User: The target is a cysteine-rich secretory protein family member from Ferrimonas, or possibly one domain of it: MTTWLMLAMLAGEVPLECGLHPKARELAVAIIQDSQQQRLRLRCDGMLAVVAQRKAREMAQRGSVSHIGGGGANSRVVAAGYPLDKRYGIGIANQIEAVAGGIADVDEIWDAFKDSPGHRAHLLGEHPVYLQQDEIAVGYHHDWETPHVDYWVVYVARREDGNQQPVVLISKE

The starting minibinder is: DDDGGAAGWERRRQAKLQHLLRRLEKHRVRRLARARRNGEDVEEVAAELARHLEALLDDWPNAIQD

Here is the predicted structure of the unmutated complex.
């Protein structure tokens, strides 16, 4: 847990780099500050936030929860300009994206992700590959006129070395 | 039920679906009442809500999966 995140929360403010929707930012904070989060540093990234929000809206428009759409998740963030670590796959590969739908409450969706072993391992860094991912963002879209109503996208990814951004949000101590 | 196996996972997922279905029923009641007040085609609104429900049930296995 970092001094910057603690101060931002005390001021009632979470950076937009964590998510463009208030509920998306709440989920990002919940993931970063979870007592079981294995990553010592996990910061928000504005490019990932834009892509996450776009993906959440696309799932709502499509009426379906899926990693597919305009290629795989890895390729999607690369196409948007995120300098994804070159060791990641391309094409339909997904090593960075968790998606869900049908749950409005932030605490409930976080619990649901943790109850899913694959999502849990990714989002809490419970695998050597995931542990190296140090950037996060969340997207959230709500529309009663769609099948799942609420749509969530979480990116946790690693940028190419030497391209680190200034710290906006830091994982728990 | 706090069973950590496949049966427990399935029960928790089904419970989440039932919660969403309760939210959708409340929305349906409100939406149809609004349609009546506004002079909208109530049968068309009901049909659209039904199509969304069918799509949800078809896609629910993807909503929160391991």
């Amino acid at each position: 847990m970092t001094t910057w995140l603690m101060l931002a929360m005390l001021a009632g403010e979470v950076p937009l780099e964590c998510g463009l929707h208030p509920k998306a930012r709440e989920l990002a904070v919940a993931i970063i500050q979870d007592s079981q989060q294995q990553r010592l540093r996990l910061r928000c990234d504005g490019m990932l936030a834009v892509v996450a929000q776009r993906k959440a809206r696309e799932m709502a428009q499509r009426g379906s929860v899926s990693h597919i759409g305009g290629g795989g998740a890895n390729s999607r963030v690369v196409a948007a300009g995120y300098p994804l670590d070159k060791r990641y796959g391309i094409g339909i590969a997904n090593q960075i994206e968790a998606v869900a739908g049908g749950i409005a409450d932030v605490d409930e969706i976080w619990d649901a992700f943790k109850d899913s072993p694959g999502h849990r391992a990714h989002l809490l860094g419970e695998h050597p590959v995931y542990l190296q991912q140090d950037e996060i963002a969340v997207g959230y879209h709500h529309d009663w006129e769609t099948p799942h109503v609420d749509y969530w996208v979480v990116y946790v990814a690693r940028r190419e070395d030497g391209n680190q951004q200034p710290v906006v949000l830091i994982s728990k101590e | 039920d706090d069973d950590g196996g496949a049966a427990g996972w399935e029960r928790r997922r089904q419970a989440k679906l039932q919660h969403l279905l309760r939210r959708l029923e409340k929305h349906r009641v409100r939406r149809l009442a609004r349609a009546r007040r506004n002079g909208e085609d109530v049968e068309e609104v009901a049909a659209e809500l039904a199509r969304h429900l069918e799509a949800l049930l078809d896609d629910w296995p993807n909503a929160i999966q391991d």

Where do they meet?

Expert: The binder's two helices and tail cover the target's loop from Trp144 to Val149, its segment from Gly63 to His67, and much of the surface between Val99 and His119. All structures here, and all verdicts on binding, are computed rather than measured.

User: Binder Leu56 rests on target Pro147 and His148, while binder Asp59 hydrogen-bonds to target His148 and the Val65 backbone. Does changing leucine 56 to methionine and aspartate 59 to glutamine raise, lower or preserve binding?

Expert: It sharply lowers predicted binding, and no reliable complex emerges. The aspartate's hydrogen bonds may be missed, but neither substitution is isolated.

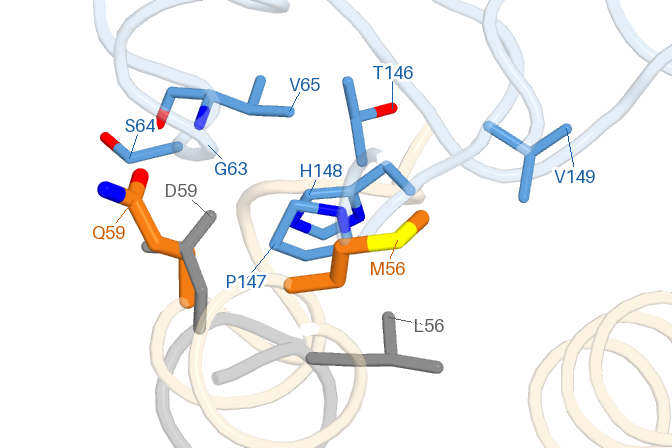
Methionine 56 and glutamine 59 overlaid on the parent's pose near target Val65, Pro147 and His148, with old side chains gray, new ones orange and target residues blue. Here and below, any dashes link polar atoms that lie close in one sampled model; some don't hold up in repeat predictions, and the text doesn't count them.

User: Binder Arg23 contacts target Trp144 and pairs with Asp150; binder His52 hydrogen-bonds to target Glu145's backbone. Is the mutant with arginine 23 to valine and histidine 52 to glutamate a poorer binder?

Expert: Yes, it is predicted to be far poorer, with no dependable placement. Both substitutions make the binder more negative beside acidic target residues, a plausible cause.

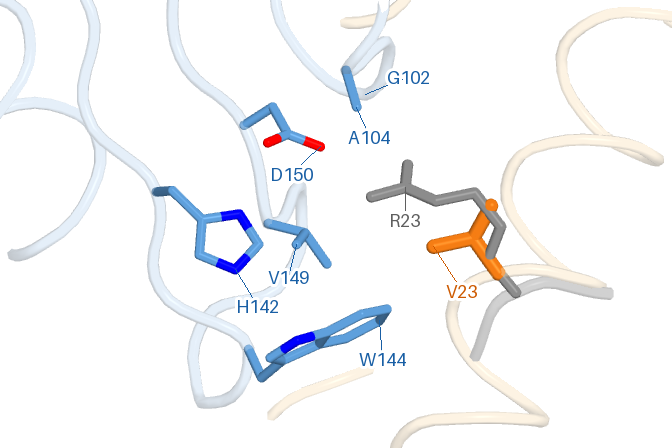
Arginine 23 to valine, overlaid near target Trp144 and Asp150.

User: Explain what leucine 56 to alanine with aspartate 59 to glycine does, where both originals touch target His148.

Expert: It severely impairs modelled binding and leaves the docking uncertain. The smaller residues probably give up packing and hydrogen bonds, and glycine may loosen the helix.

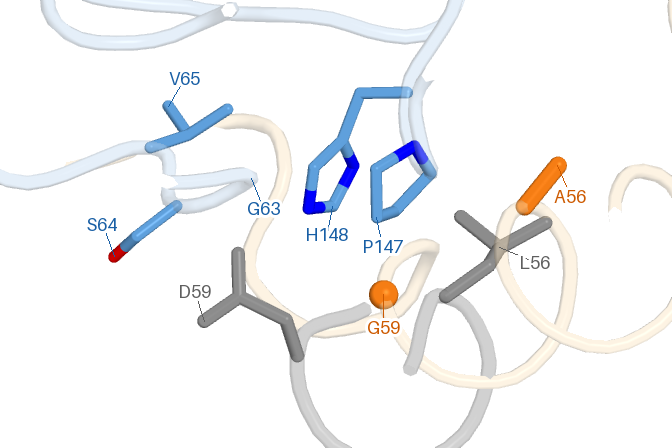
Alanine 56 and glycine 59 substitutions near target Ser64, Pro147 and His148.

User: Any penalty from histidine 52 to tyrosine alone, at the contact with target Glu145?

Expert: Yes, a large predicted penalty, without a trustworthy pose. The bigger ring may not fit against this loop.

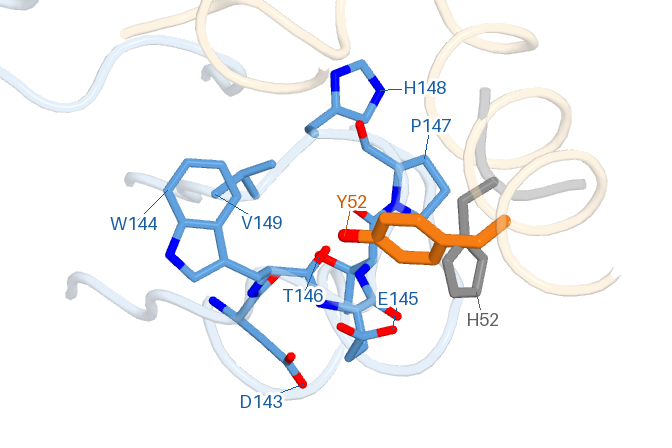
Histidine 52 to tyrosine, overlaid near target Glu145, Thr146 and Pro147.

User: Binder Asp59 also lies against target Ser64. Does aspartate 59 to proline raise, lower or preserve binding?

Expert: It greatly lowers computed binding, and the binder finds no clear position. Proline cannot make the side-chain hydrogen bonds and probably distorts the second helix.

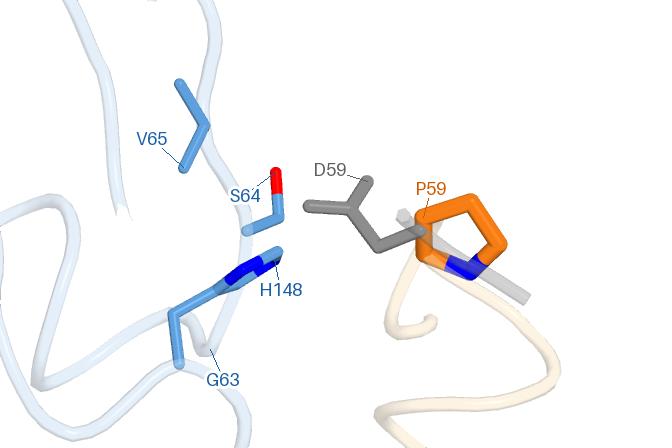
Aspartate 59 to proline, overlaid near target Ser64, Val65 and His148.

User: At that same contact, does aspartate 59 to histidine make a poorer binder?

Expert: Yes, much poorer in the prediction, with the complex unresolved. Histidine can hydrogen-bond, so aspartate's size or charge seems to matter.

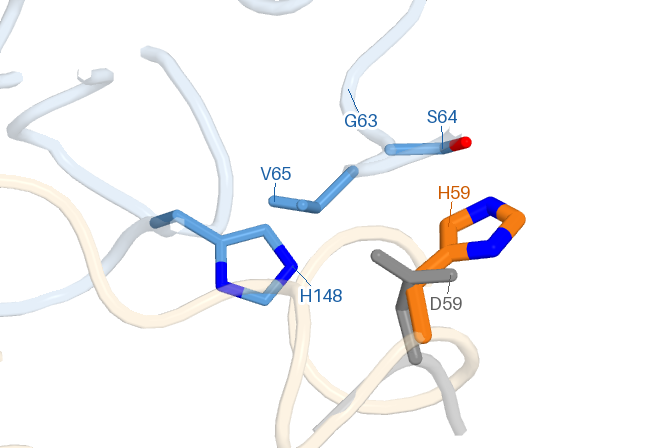
Aspartate 59 to histidine, overlaid near target Ser64, Val65 and His148.

User: Binder Arg31 only grazes target Glu145. Explain what arginine 31 to lysine does together with aspartate 59 to serine, beside target His148.

Expert: The pair badly impairs predicted binding, giving no credible arrangement. Serine may be too short to replace aspartate, though this mutant cannot separate the substitutions.

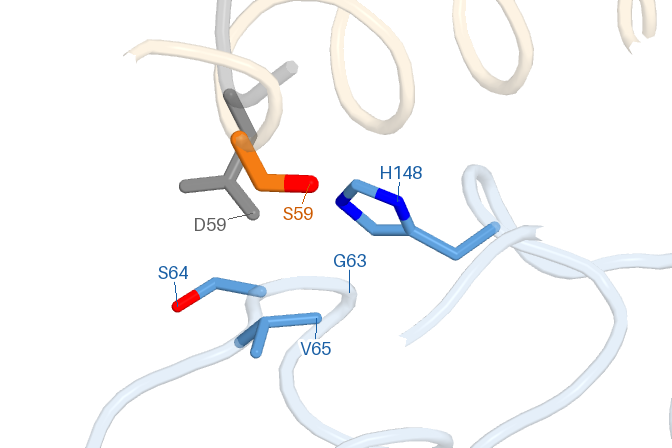
Aspartate 59 to serine, overlaid near target Ser64, Val65 and His148.

User: Binder Trp9 leans on target Asp115, and binder Glu48 sits near target Glu145. Any penalty from tryptophan 9 to isoleucine with glutamate 48 to arginine?

Expert: None; it's a predicted bonus, and this becomes the parent sequence. Ile9 still touches target Asp115, Arg48 forms a salt bridge with target Glu145, and binder His52 gains contact with target Thr146 and Pro147. Turning repulsion into attraction likely helps, although either substitution could contribute.

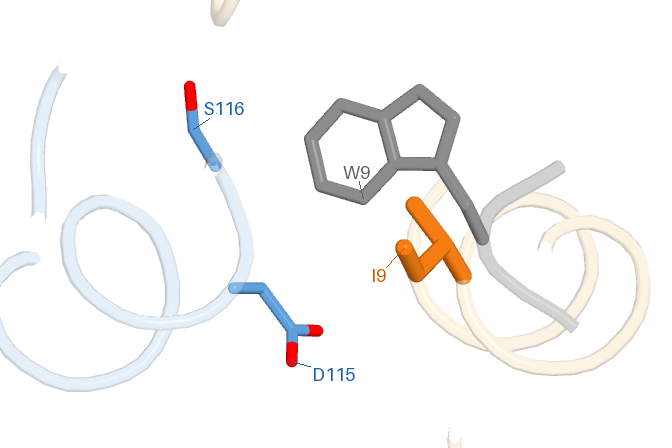
Tryptophan 9 to isoleucine beside target Asp115 and Ser116.

User: Binder His52 now lies along target Glu145, Thr146 and Pro147, keeping its hydrogen bond. Does histidine 52 to leucine raise, lower or preserve binding?

Expert: It raises computed binding and joins the parent sequence. Leucine keeps that packing without the hydrogen bond, while binder Leu20 and Leu24 lose touch with target Val149. A compact nonpolar side chain apparently suits this spot.

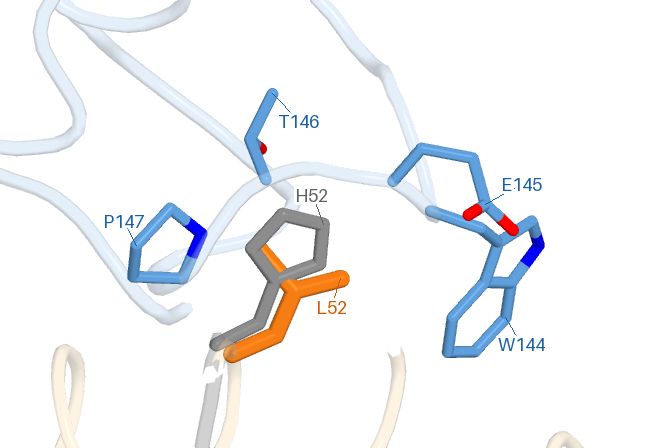
Histidine 52 to leucine beside target Glu145, Thr146 and Pro147.

User: In this parent, binder Arg31 pairs with target Glu145, and binder Leu56 still meets target Pro147 and His148. Is arginine 31 to asparagine with leucine 56 to methionine poorer?

Expert: Yes, it is expected to bind less well. Met56 keeps those contacts and binder Ile9 picks up target Asp115, but Asn31 has no steady partner. The lost salt bridge may be responsible.

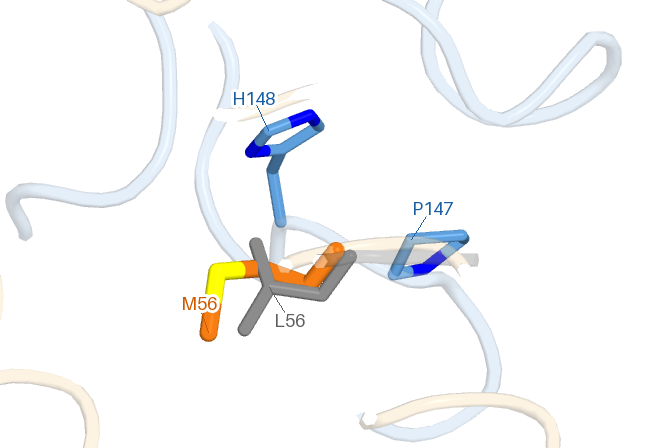
Leucine 56 to methionine beside target Pro147 and His148.

User: Binder Asp66 hydrogen-bonds to target Ser116 and the backbones of Gly118 and His119. Explain what aspartate 66 to histidine does.

Expert: It leaves predicted binding about unchanged, so the parent stays. The new residue keeps a backbone hydrogen bond to target His119, and binder Gln65 gains contacts with target His67 and Val99, perhaps compensating.

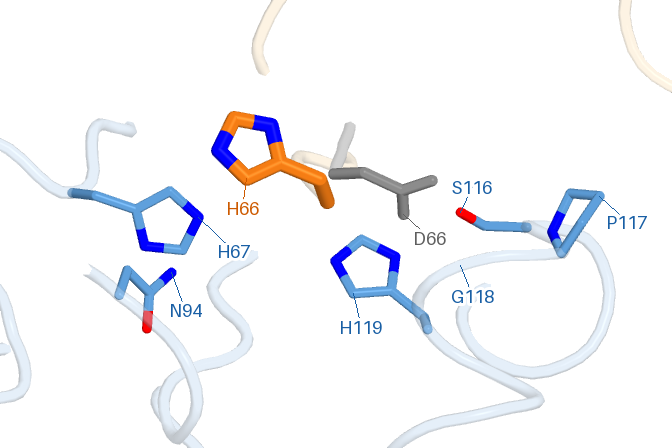
Aspartate 66 to histidine near target Ser116, Gly118 and His119.

User: Any penalty from arginine 31 to lysine alone, at the salt bridge with target Glu145?

Expert: None is predicted, and no bonus either, so arginine stays. Lysine makes the same bridge, suggesting that either positive side chain serves.

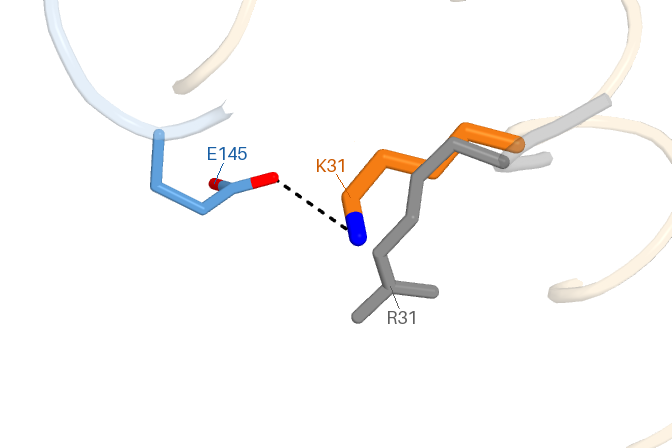
Arginine 31 to lysine beside target Glu145.

User: Binder His27 rests against target Trp144, and binder Asn62 brushes target Val65. Does histidine 27 to tyrosine with asparagine 62 to aspartate raise, lower or preserve binding?

Expert: It lowers modelled binding steeply, leaving no reliable pose. Crowding at the tryptophan or the added charge could be responsible.

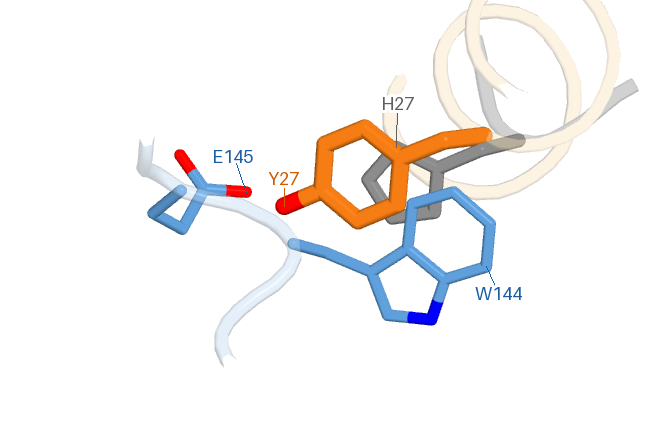
Histidine 27 to tyrosine, overlaid near target Trp144 and Glu145.

User: Binder Leu20 covers target Gly102, and binder Ala63 shares a backbone hydrogen bond with target Gly101. Is leucine 20 to isoleucine with alanine 63 to isoleucine poorer?

Expert: Yes, far poorer by prediction, yet both contacts persist. Binder Lys16 trades target Ile103 for a salt bridge with Asp115, and binder Asp59 and Asp66 gain hydrogen bonds. The contacts don't explain the drop.

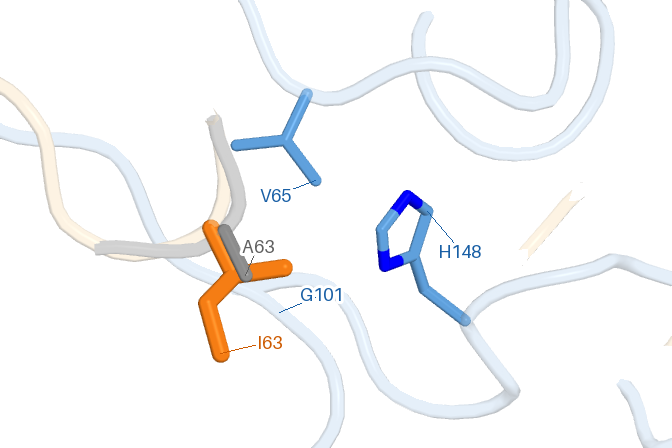
Alanine 63 to isoleucine near target Val65, Gly101 and His148.

User: Binder Arg48 pairs with target Glu145, and binder Asp66 bonds to target Ser116. Explain what arginine 48 to methionine with aspartate 66 to isoleucine does.

Expert: It strongly impairs predicted binding, and the binder's placement becomes uncertain. Position 66 tolerates histidine, which casts suspicion on the lost arginine, but nonpolar isoleucine may also hurt.

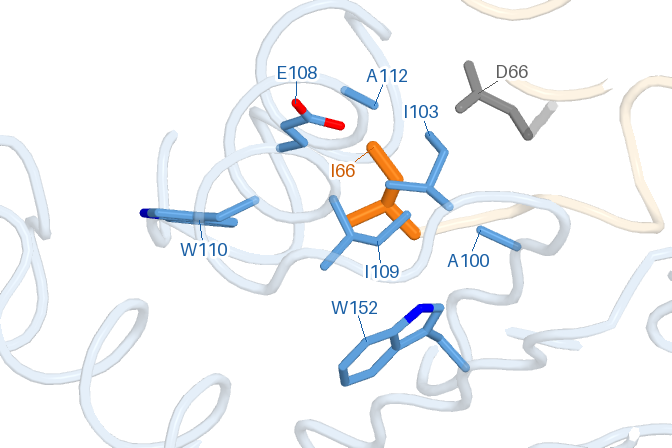
Aspartate 66 to isoleucine, overlaid with target Ile103, Ile109 and Ala112.

User: Binder His19 hardly reaches target Glu108, and binder Ile64 sits on target Ala112. Any penalty from histidine 19 to lysine with isoleucine 64 to phenylalanine?

Expert: None; computed binding improves, and both enter the parent sequence. Lys19 forms a salt bridge with target Glu108, while Phe64 spans target Ala100, Ile103 and Ala112. Binder Ile9, Arg13 and Asp59 add contacts with target Pro117, Ser116 and Ser64, respectively. Charge pairing and fuller hydrophobic packing may both contribute.

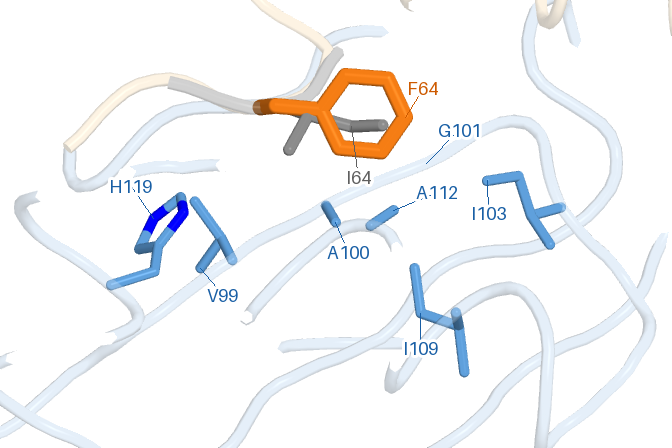
Isoleucine 64 to phenylalanine among target Ala100, Ile103 and Ala112.

User: Binder Gln65 touches target His67 and hydrogen-bonds with target Val65 and His119. Does glutamine 65 to asparagine raise, lower or preserve binding?

Expert: It roughly preserves predicted binding and is not carried forward. Asparagine only skims the target, but binder Phe64 takes up a backbone hydrogen bond to target His119, possibly offsetting the loss.

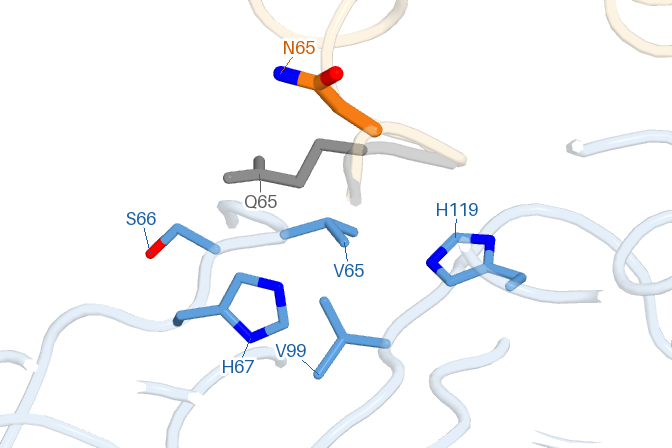
Glutamine 65 to asparagine near target His67, Val99 and His119.

User: Binder Arg13 hydrogen-bonds to target Ser116. Is the arginine 13 to glutamate mutant poorer?

Expert: Yes, it is predicted to be much poorer, with no convincing complex. Glutamate probably forfeits that bond and may repel nearby target Asp115.

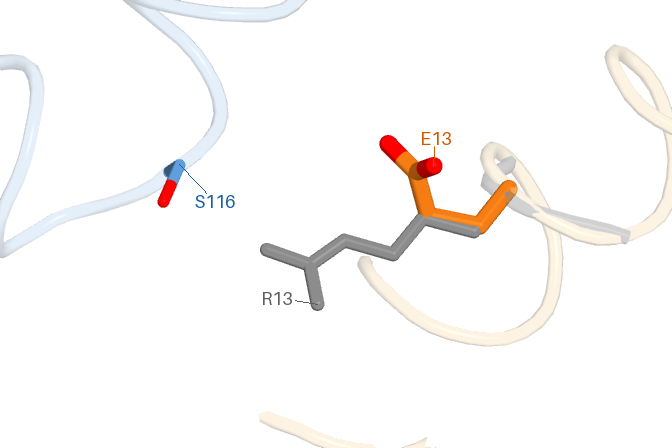
Arginine 13 to glutamate, overlaid near target Ser116.

User: Binder Lys16 and Phe64 both contact target Ile103 and Ala112. Explain what lysine 16 to isoleucine with phenylalanine 64 to serine does.

Expert: It heavily impairs modelled binding, and no dependable pose remains. Serine probably leaves the hydrophobic patch uncovered, though losing lysine may matter too.

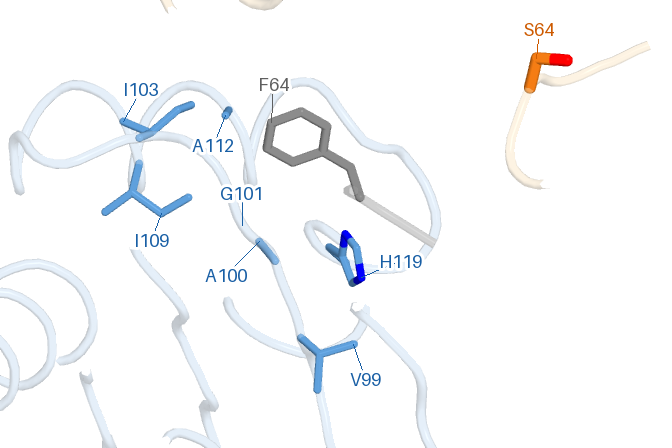
Phenylalanine 64 to serine, overlaid near target Ala100, Ile103 and Ala112.

User: Which sequence ranks best overall?

Expert: The parent carrying Ile9, Lys19, Arg48, Leu52 and Phe64, which has a confidently modelled interface and is predicted to bind far better than the start: DDDGGAAGIERRRQAKLQKLLRRLEKHRVRRLARARRNGEDVEEVAARLARLLEALLDDWPNAFQD

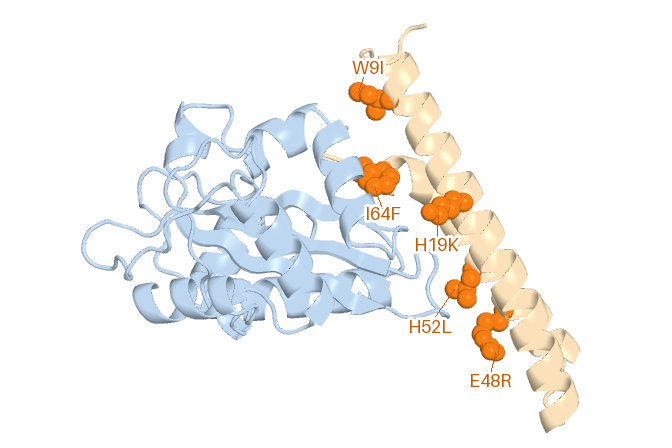
The final complex, with the target pale blue, the binder pale orange and side chains differing from the start as orange spheres.

User: What does this target want from a binder?

Expert: The predictions favor positive side chains facing its acidic residues: binder positions 12, 19 and 23 opposite target Asp115, Glu108 and Asp150, and positions 31 and 48 near target Glu145. They favor leucines at 52 and 56 against the target's Pro147 loop, and a large hydrophobic residue at 64 over target Ala100, Ile103 and Ala112. Several of these preferences rest on paired substitutions or on contacts alone.

Single substitutions support keeping binder Arg13 beside target Ser116, and binder Asp59 for its hydrogen bonds to target Ser64, Val65 and His148. Binder positions 65 and 66 tolerate some polar replacements. The predictions disfavor negative charge near the acidic patches, tyrosine at 52, isoleucines at 20 and 63 together, and every tested replacement of Asp59.